The target is ribosomal protein L30P (RP-L30, rpmD) from Nitrososphaerota, or possibly one domain of it.

Target sequence: MMSAFIVVNLRGTINQNSSVKTTLAHLHLESRFRATIIPDTPISKGMLQTVKNHVAWTNADSSIIESLITTRGEKSNSIKYDANLAKEDGYTNITDLAKALSEAKINLSSISNLKPSFRLSPPKGGFRKSTRRMYAQGGTLGYNPDLPKLISNMI

Starting minibinder: SEEERRRLTREVNALIDERAGESFDSILNAAKRYVQERTEDEEIRDRVMRAAVKHIVAVLEKRAAEEAAQ

Structure prediction before any mutation:
């Protein structure tokens, strides 16, 4: 069974080189506090390595994906994603869509009525750990198993 | 120039195709060096590299699909 990553841009455009800029653009993560969901594949890991100093990512289960879609999903800037749009996209409800995404059965970008990224707010209470350092070094960046807790304060 | 951008994009796509056995990061770095050596125009660099990332992903996805079908 394939799995997915949830990815959040935590640094915006600070110190980005052209490789990082173009890869973030491809991932739809050009702005700080944008999030996306991508399949856990060697190609995705390669892209994440390229942008590792700007993003945090972790394995995404269906519950965090469902919460993300429910609170931050948009068809467009003025139209929130809901169960009716999920039905138009071929899913019984947002729960079923989130499960399909968590299993990498569908790419976020292929869902017609859903924007391929999510606008998050800055975290309530701010950051407890540095956004300039990798998780392994006491910060937030790179592979970060605590990311779901951080995201819960940004939706 | 628009002609220069189109030429560089074609050349970069050919370089990507030749290196389709490599990792994303390896191919991207090769493309970046290729473009940087041939133009200092930041707009052209940006446009060519945006197209390059799309092409790298497409080539690697095609390779992965072909390997899975075997």
């Amino acid at each position: 069974m394939m799995s997915a990553f949830i990815v959040v841009n935590l640094r915006g455009t600070i110190n980005q080189n052209s490789s990082v800029k173009t890869t973030l653009a491809h991932l739809h993560l050009e702005s700080r506090f944008r999030a996306t969901i991508i399949p856990d594949t060697p190609i995705s890991k390669g892209m994440l390595q390229t942008v590792k100093n700007h993003v945090a990512w972790t394995n995404a289960d269906s519950s965090i994906i469902e919460s993300l879609i429910t609170t931050r999903g948009e068809k467009s800037n003025s139209i929130k994603y809901d169960a009716n749009l999920a039905k138009e996209d071929g899913y019984t409800n947002i729960t079923d869509l989130a499960k399909a995404l968590s299993e990498a059965k569908i790419n976020l970008s292929s869902i017609s009525n859903l924007k391929p990224s999510f606008r998050l707010s800055p975290p309530k209470g701010g950051f407890r750990k540095s956004t300039r350092r990798m998780y392994a070094q006491g910060g937030t960046l790179g592979y970060n198993p605590d990311l779901p807790k951080l995201i819960s304060n940004m939706i | 120039s628009e002609e220069e951008r189109r030429r560089l994009t074609r050349e970069v796509n050919a370089l990507i195709d030749e290196r389709a056995g490599e990792s994303f990061d390896s191919i991207l770095n090769a493309a970046k060096r290729y473009v940087q050596e041939r133009t200092e125009d930041e707009e052209i660099r940006d446009r060519v590299m945006r197209a390059a990332v799309k092409h790298i992903v497409a080539v690697l996805e095609k390779r992965a699909a072909e390997e899975a079908a075997q």

All structures and binding effects described here come from computer prediction, and none from laboratory measurement.

What happens to predicted affinity when R50T and K54H enter the starting binder, our first reference? It falls steeply. Both edits lie in helix 3, where R50 forms a salt bridge with target E30, leans on target T22 and sits near the like charge of target K21, while K54 only grazes target H26. The edited binder cannot be placed reliably. Threonine cannot make a salt bridge, which may matter, but the two edits cannot be separated here.

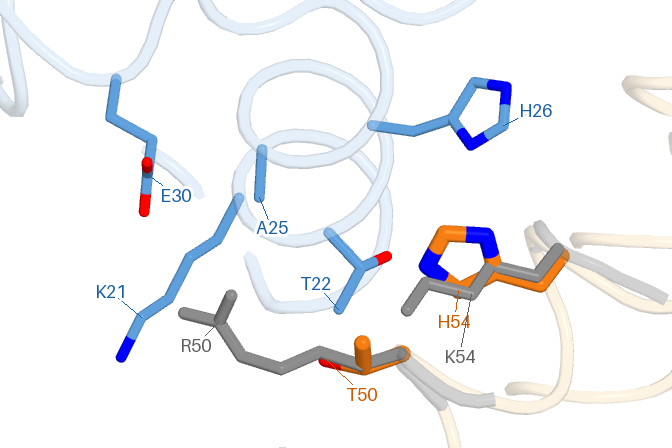
R50T and K54H near target K21, T22, A25, H26 and E30, with old side chains gray, new ones orange and target residues blue. In every panel, a dashed line is a polar contact in that particular model; the description keeps to bonds found in a majority of the models.

Is a colleague right to expect the design with D25V and Q36E to bind more poorly than the reference? No, it is predicted to bind much more strongly. In helix 2, D25 hardly reaches target T50, whereas V25 rests against target G46. Glycine leaves a helix surface exposed, which plausibly suits a small nonpolar group better than a charge. Q36 has no lasting partner, and E36 just brushes target S18. Credit goes to the pair, and this design becomes the reference.

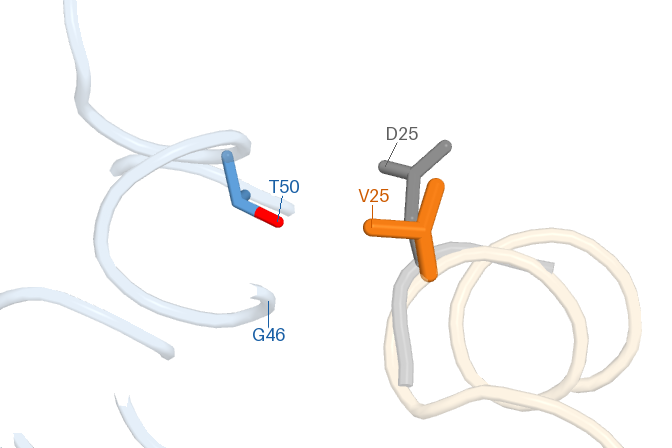
D25V beside target G46 and T50.

Does the design with F24H and E36Y hold the target more tightly in the model? Seemingly not; its grip loosens greatly. Both edits are in helix 2, where F24 lies against target G46 and M47 and E36 skims target S18. No dependable bound arrangement emerges afterwards. Histidine's smaller, more polar ring may cover that patch poorly, though the tyrosine could also contribute.

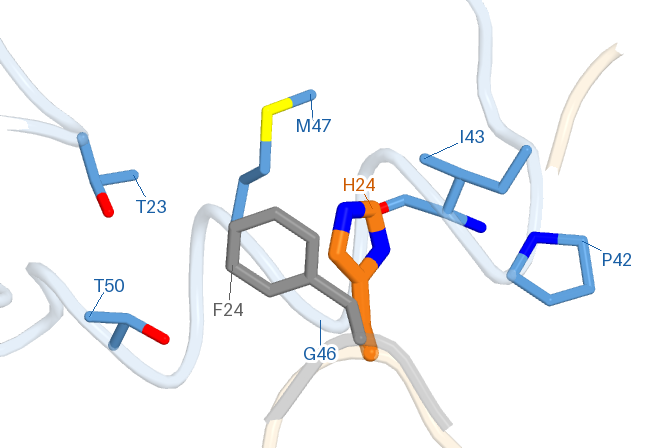
F24H, overlaid on the reference pose, near target T23, I43, G46, M47 and T50.

True or false: E43R changes predicted binding very little. True. Binder position 43, in helix 3, keeps no regular contact with the target as either glutamate or arginine, which probably explains why reversing its charge is tolerated. Binder V25 picks up a contact with target Q49, to no clear benefit, and the reference stays.

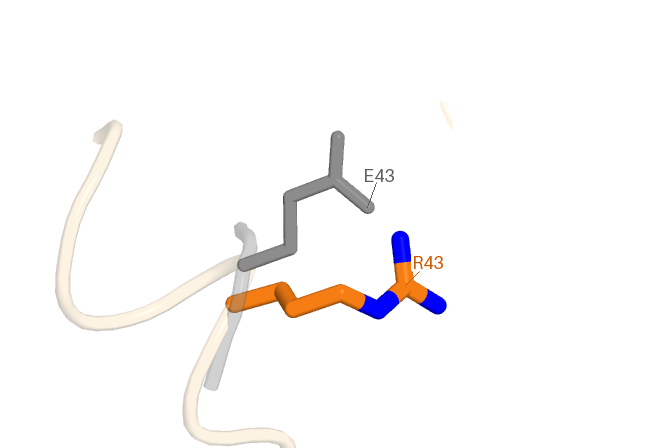
E43R, with no target residue close enough to be drawn.

How does computed affinity respond to F24L together with K32Q? It drops sharply. L24 meets target G46 and M47, as F24 does. Further along helix 2, K32 only skims target N17, S18 and S19, whereas Q32 hydrogen-bonds to S19, including its backbone. Binder L28 also gains target T50, and binder R50 no longer crowds the like charge of target K21. These contacts look favorable and do not explain the loss.

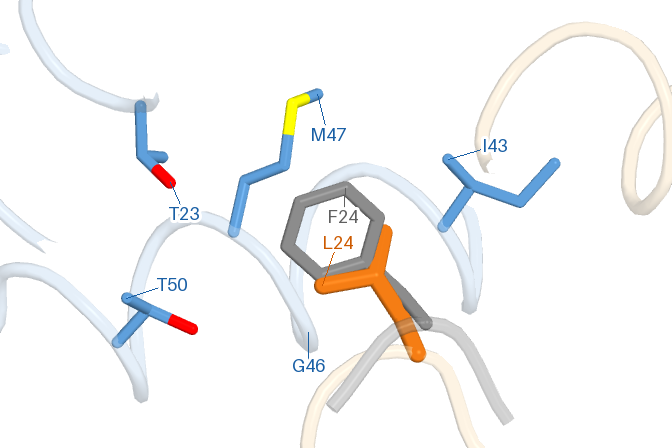
F24L among target T23, I43, G46, M47 and T50.

Would you agree with a colleague who expects F24H with V25Y to weaken binding? The prediction agrees, by a wide margin. These helix 2 neighbors both cover target G46 in the reference, and F24 also reaches target M47. With a more polar ring at 24 and a much bulkier one at 25, the model finds no convincing placement. Either edit could spoil a close fit over the glycine.

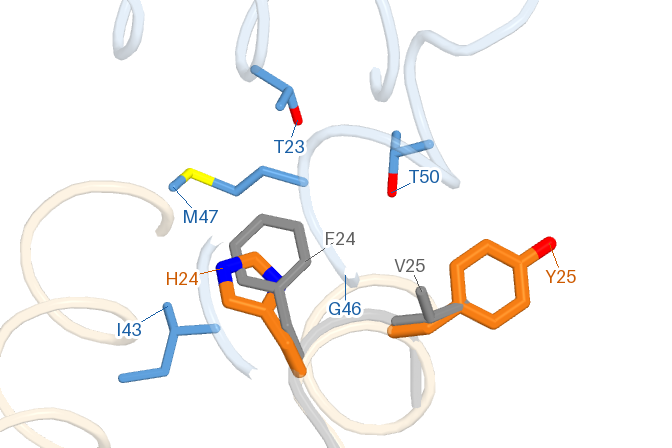
F24H and V25Y, overlaid on the reference pose, near target T23, I43, G46, M47 and T50.

Is the design with K32Q and V53F predicted to grip more tightly? Apparently not; its hold is far weaker. Q32 again hydrogen-bonds to target S19 and now also lies against target N17. In helix 3, V53 meets target T22 and H26, and the larger F53 adds target T23 and M47. However, binder M49 loses T22, and binder R50 loses its salt bridge to target E30 along with its nearness to target K21. The ring may push helix 3 out of place, although K32Q could share the blame.

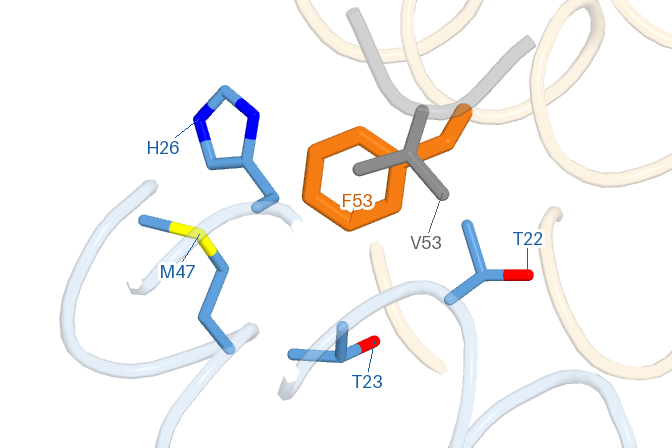
V53F among target T22, T23, H26 and M47.

True or false: compared with the reference, F24M makes little difference to modelled binding. False; binding deteriorates badly. The contacts of F24 with target G46 and M47 give way to a complex too uncertain to interpret. Methionine is nonpolar but flexible, so this single edit suggests that the patch needs the broad, rigid face of a ring as well as hydrophobic character.

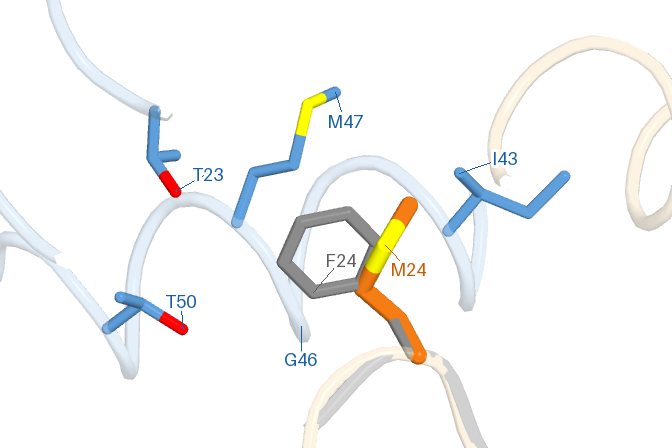
F24M, overlaid on the reference pose, near target T23, I43, G46, M47 and T50.

What does F24L alone do to predicted affinity? It lowers it drastically. With leucine replacing the ring over target G46 and M47, the binder has no trustworthy position, so this edit is damaging even without K32Q. Histidine, methionine and leucine have now all fared poorly at binder position 24, consistent with a need for a large, flat, nonpolar side chain.

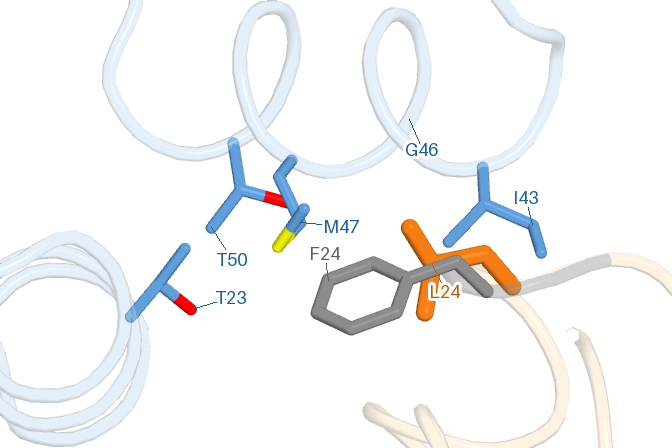
F24L, overlaid on the reference pose, near target T23, I43, G46, M47 and T50.

Is it true, as a colleague supposes, that the H55K design is predicted to bind more poorly? No, computed binding is comparable. Neither histidine nor lysine at this helix 3 position engages the target consistently, so there is presumably little to gain or lose. The contact between binder V25 and target Q49 appears again without clear benefit, and the edit is not kept.

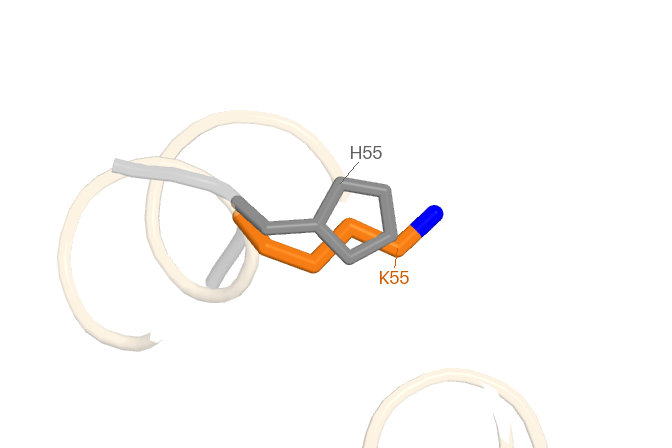
H55K, with no target residue near enough to be shown.

Does the R45I design hold on more firmly in the model? Seemingly yes, by a clear margin. R45, in helix 3, has no stable target partner, and I45 only brushes target S18. More changes on helix 2, where binder K32 settles against target N17 and binder E36 hydrogen-bonds to S18. The benefit may be indirect, with a compact nonpolar side chain letting these polar neighbors seat better than a long charged one does. This design becomes the reference, carrying D25V, Q36E and R45I.

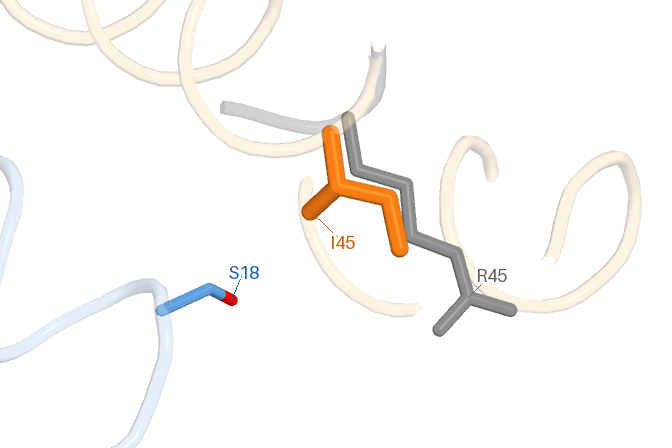
R45I beside target S18.

True or false: V53I with L60R leaves predicted binding nearly unchanged. False; it becomes much weaker. Along helix 3, V53 sits against target T22 and H26, and L60 against target I43. After the edits, the model cannot settle on a binding arrangement. Extra bulk at 53 and a charge facing the nonpolar I43 are both plausible causes.

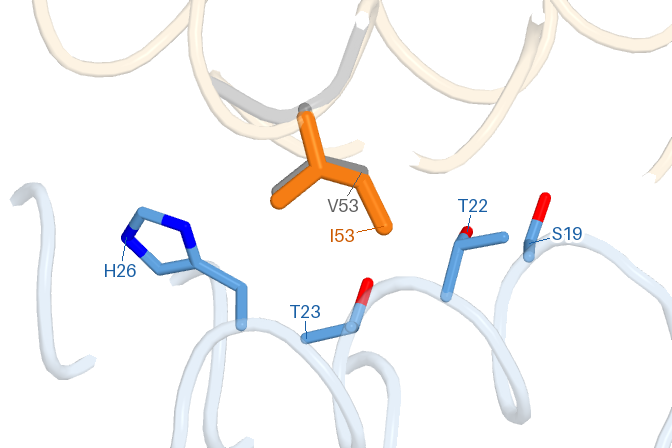
V53I, overlaid on the reference pose, near target S19, T22, T23 and H26.

Where does computed affinity go when R50V is introduced? It goes far down. V50 keeps the contact with target T22 but cannot form arginine's salt bridge to target E30. Binder F24 also loses target T23, and new contacts from binder L28 to target T50 and from binder D46 to target K21 do not compensate. This single edit points to the charge pair as an important anchor for helix 3.

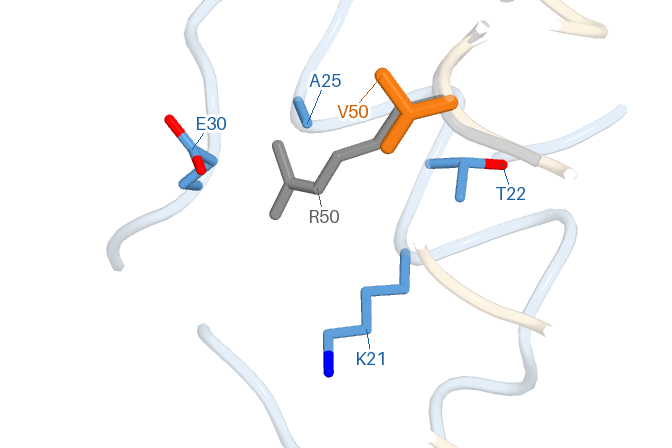
R50V near target K21, T22, A25 and E30.

A colleague expects I45R with R50K to bind more poorly than the reference; is that so? Yes, the predicted loss is large. Restoring R45 removes the light touch on target S18, and binder K32 and E36 lose their contacts with target N17 and S18. Binder F24 loses target T23 too. K50 is still positive, yet it makes no salt bridge to target E30 and scarcely meets target T22. Undoing R45I should account for part of the loss, and the rest suggests that lysine lacks the reach or geometry of arginine here.

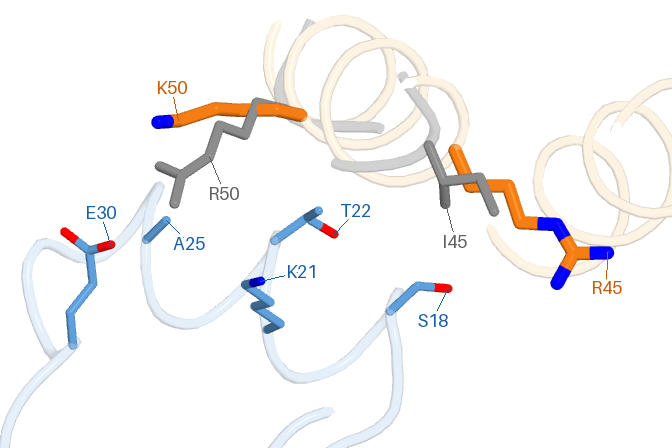
I45R and R50K near target S18, K21, T22, A25 and E30.

Does L60Y give a tighter modelled hold on the target? It seems not; the grip plainly loosens. Y60 rests on target I43 as L60 does, and binder F24 gains a contact with that residue, but binder E61 loses its own. The larger, partly polar tyrosine may fit this spot less neatly than leucine, though the contacts give no firm explanation.

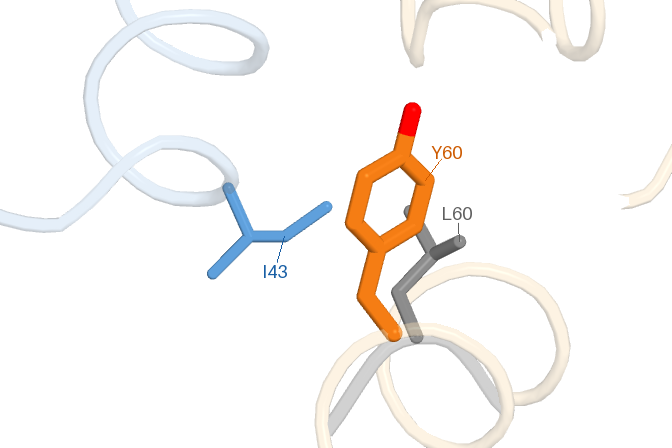
L60Y beside target I43.

True or false: V53I on its own has little effect on predicted binding. False; binding declines, though less severely than when L60R accompanies it. I53 keeps target T22 and H26 and adds target T23, and binder V25 gains target Q49. Meanwhile binder F24 loses T23, and binder V57 loses target I43. As with phenylalanine, a larger side chain at 53 seems to make its extra contacts at the expense of other binder residues.

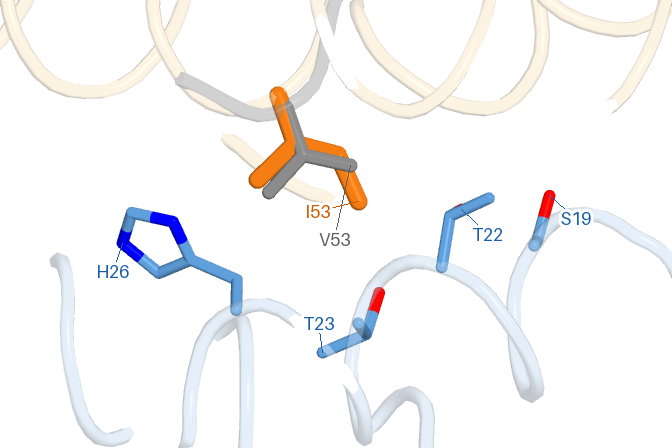
V53I among target S19, T22, T23 and H26.

The best design overall carries D25V, Q36E and R45I, and is predicted to bind far better than the starting binder, with a confidently modelled interface.

Final sequence: SEEERRRLTREVNALIDERAGESFVSILNAAKRYVEERTEDEEIIDRVMRAAVKHIVAVLEKRAAEEAAQ

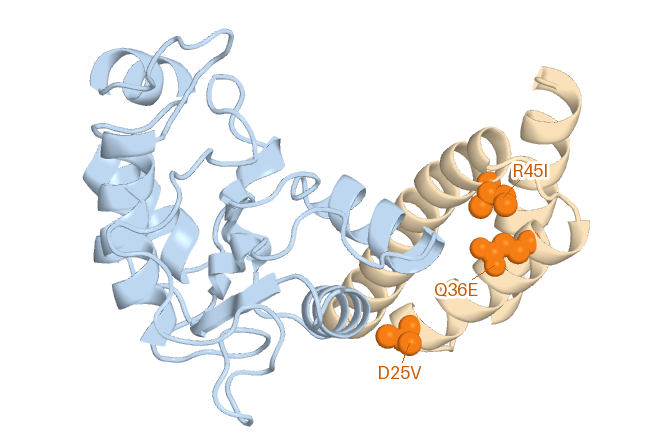
The final complex, with the target pale blue, the binder pale orange and side chains that differ from the start as orange spheres.

The predictions favor a binder that lays helices 2 and 3 across a mainly helical face of this target. Helix 2 needs phenylalanine at 24 to cover target T23, G46 and M47, with a small nonpolar valine beside it at 25 over G46. Binder L28 meets target S19, and binder K32 and E36 engage the polar edge at target N17 and S18, apparently helped by isoleucine at 45. V25 and E36 are supported only as a pair.

On helix 3, the predictions favor arginine at 50 to pair with target E30, valine at 53 against target T22 and H26, and leucine at 60 against target I43. Binder D46 forms a salt bridge with target K21, and binder M49, V57 and E61 add contacts with target T22, H26 and I43, although none of these positions is tested by an edit. Binder positions 43 and 55 tolerate the changes tried.

The modelled results argue against trading the ring at 24 for a smaller or more flexible side chain, replacing R50 even with lysine, or enlarging the residues at 53 and 60. Extra contacts do not by themselves improve predicted binding, especially when they come at the cost of those made by binder F24 and R50.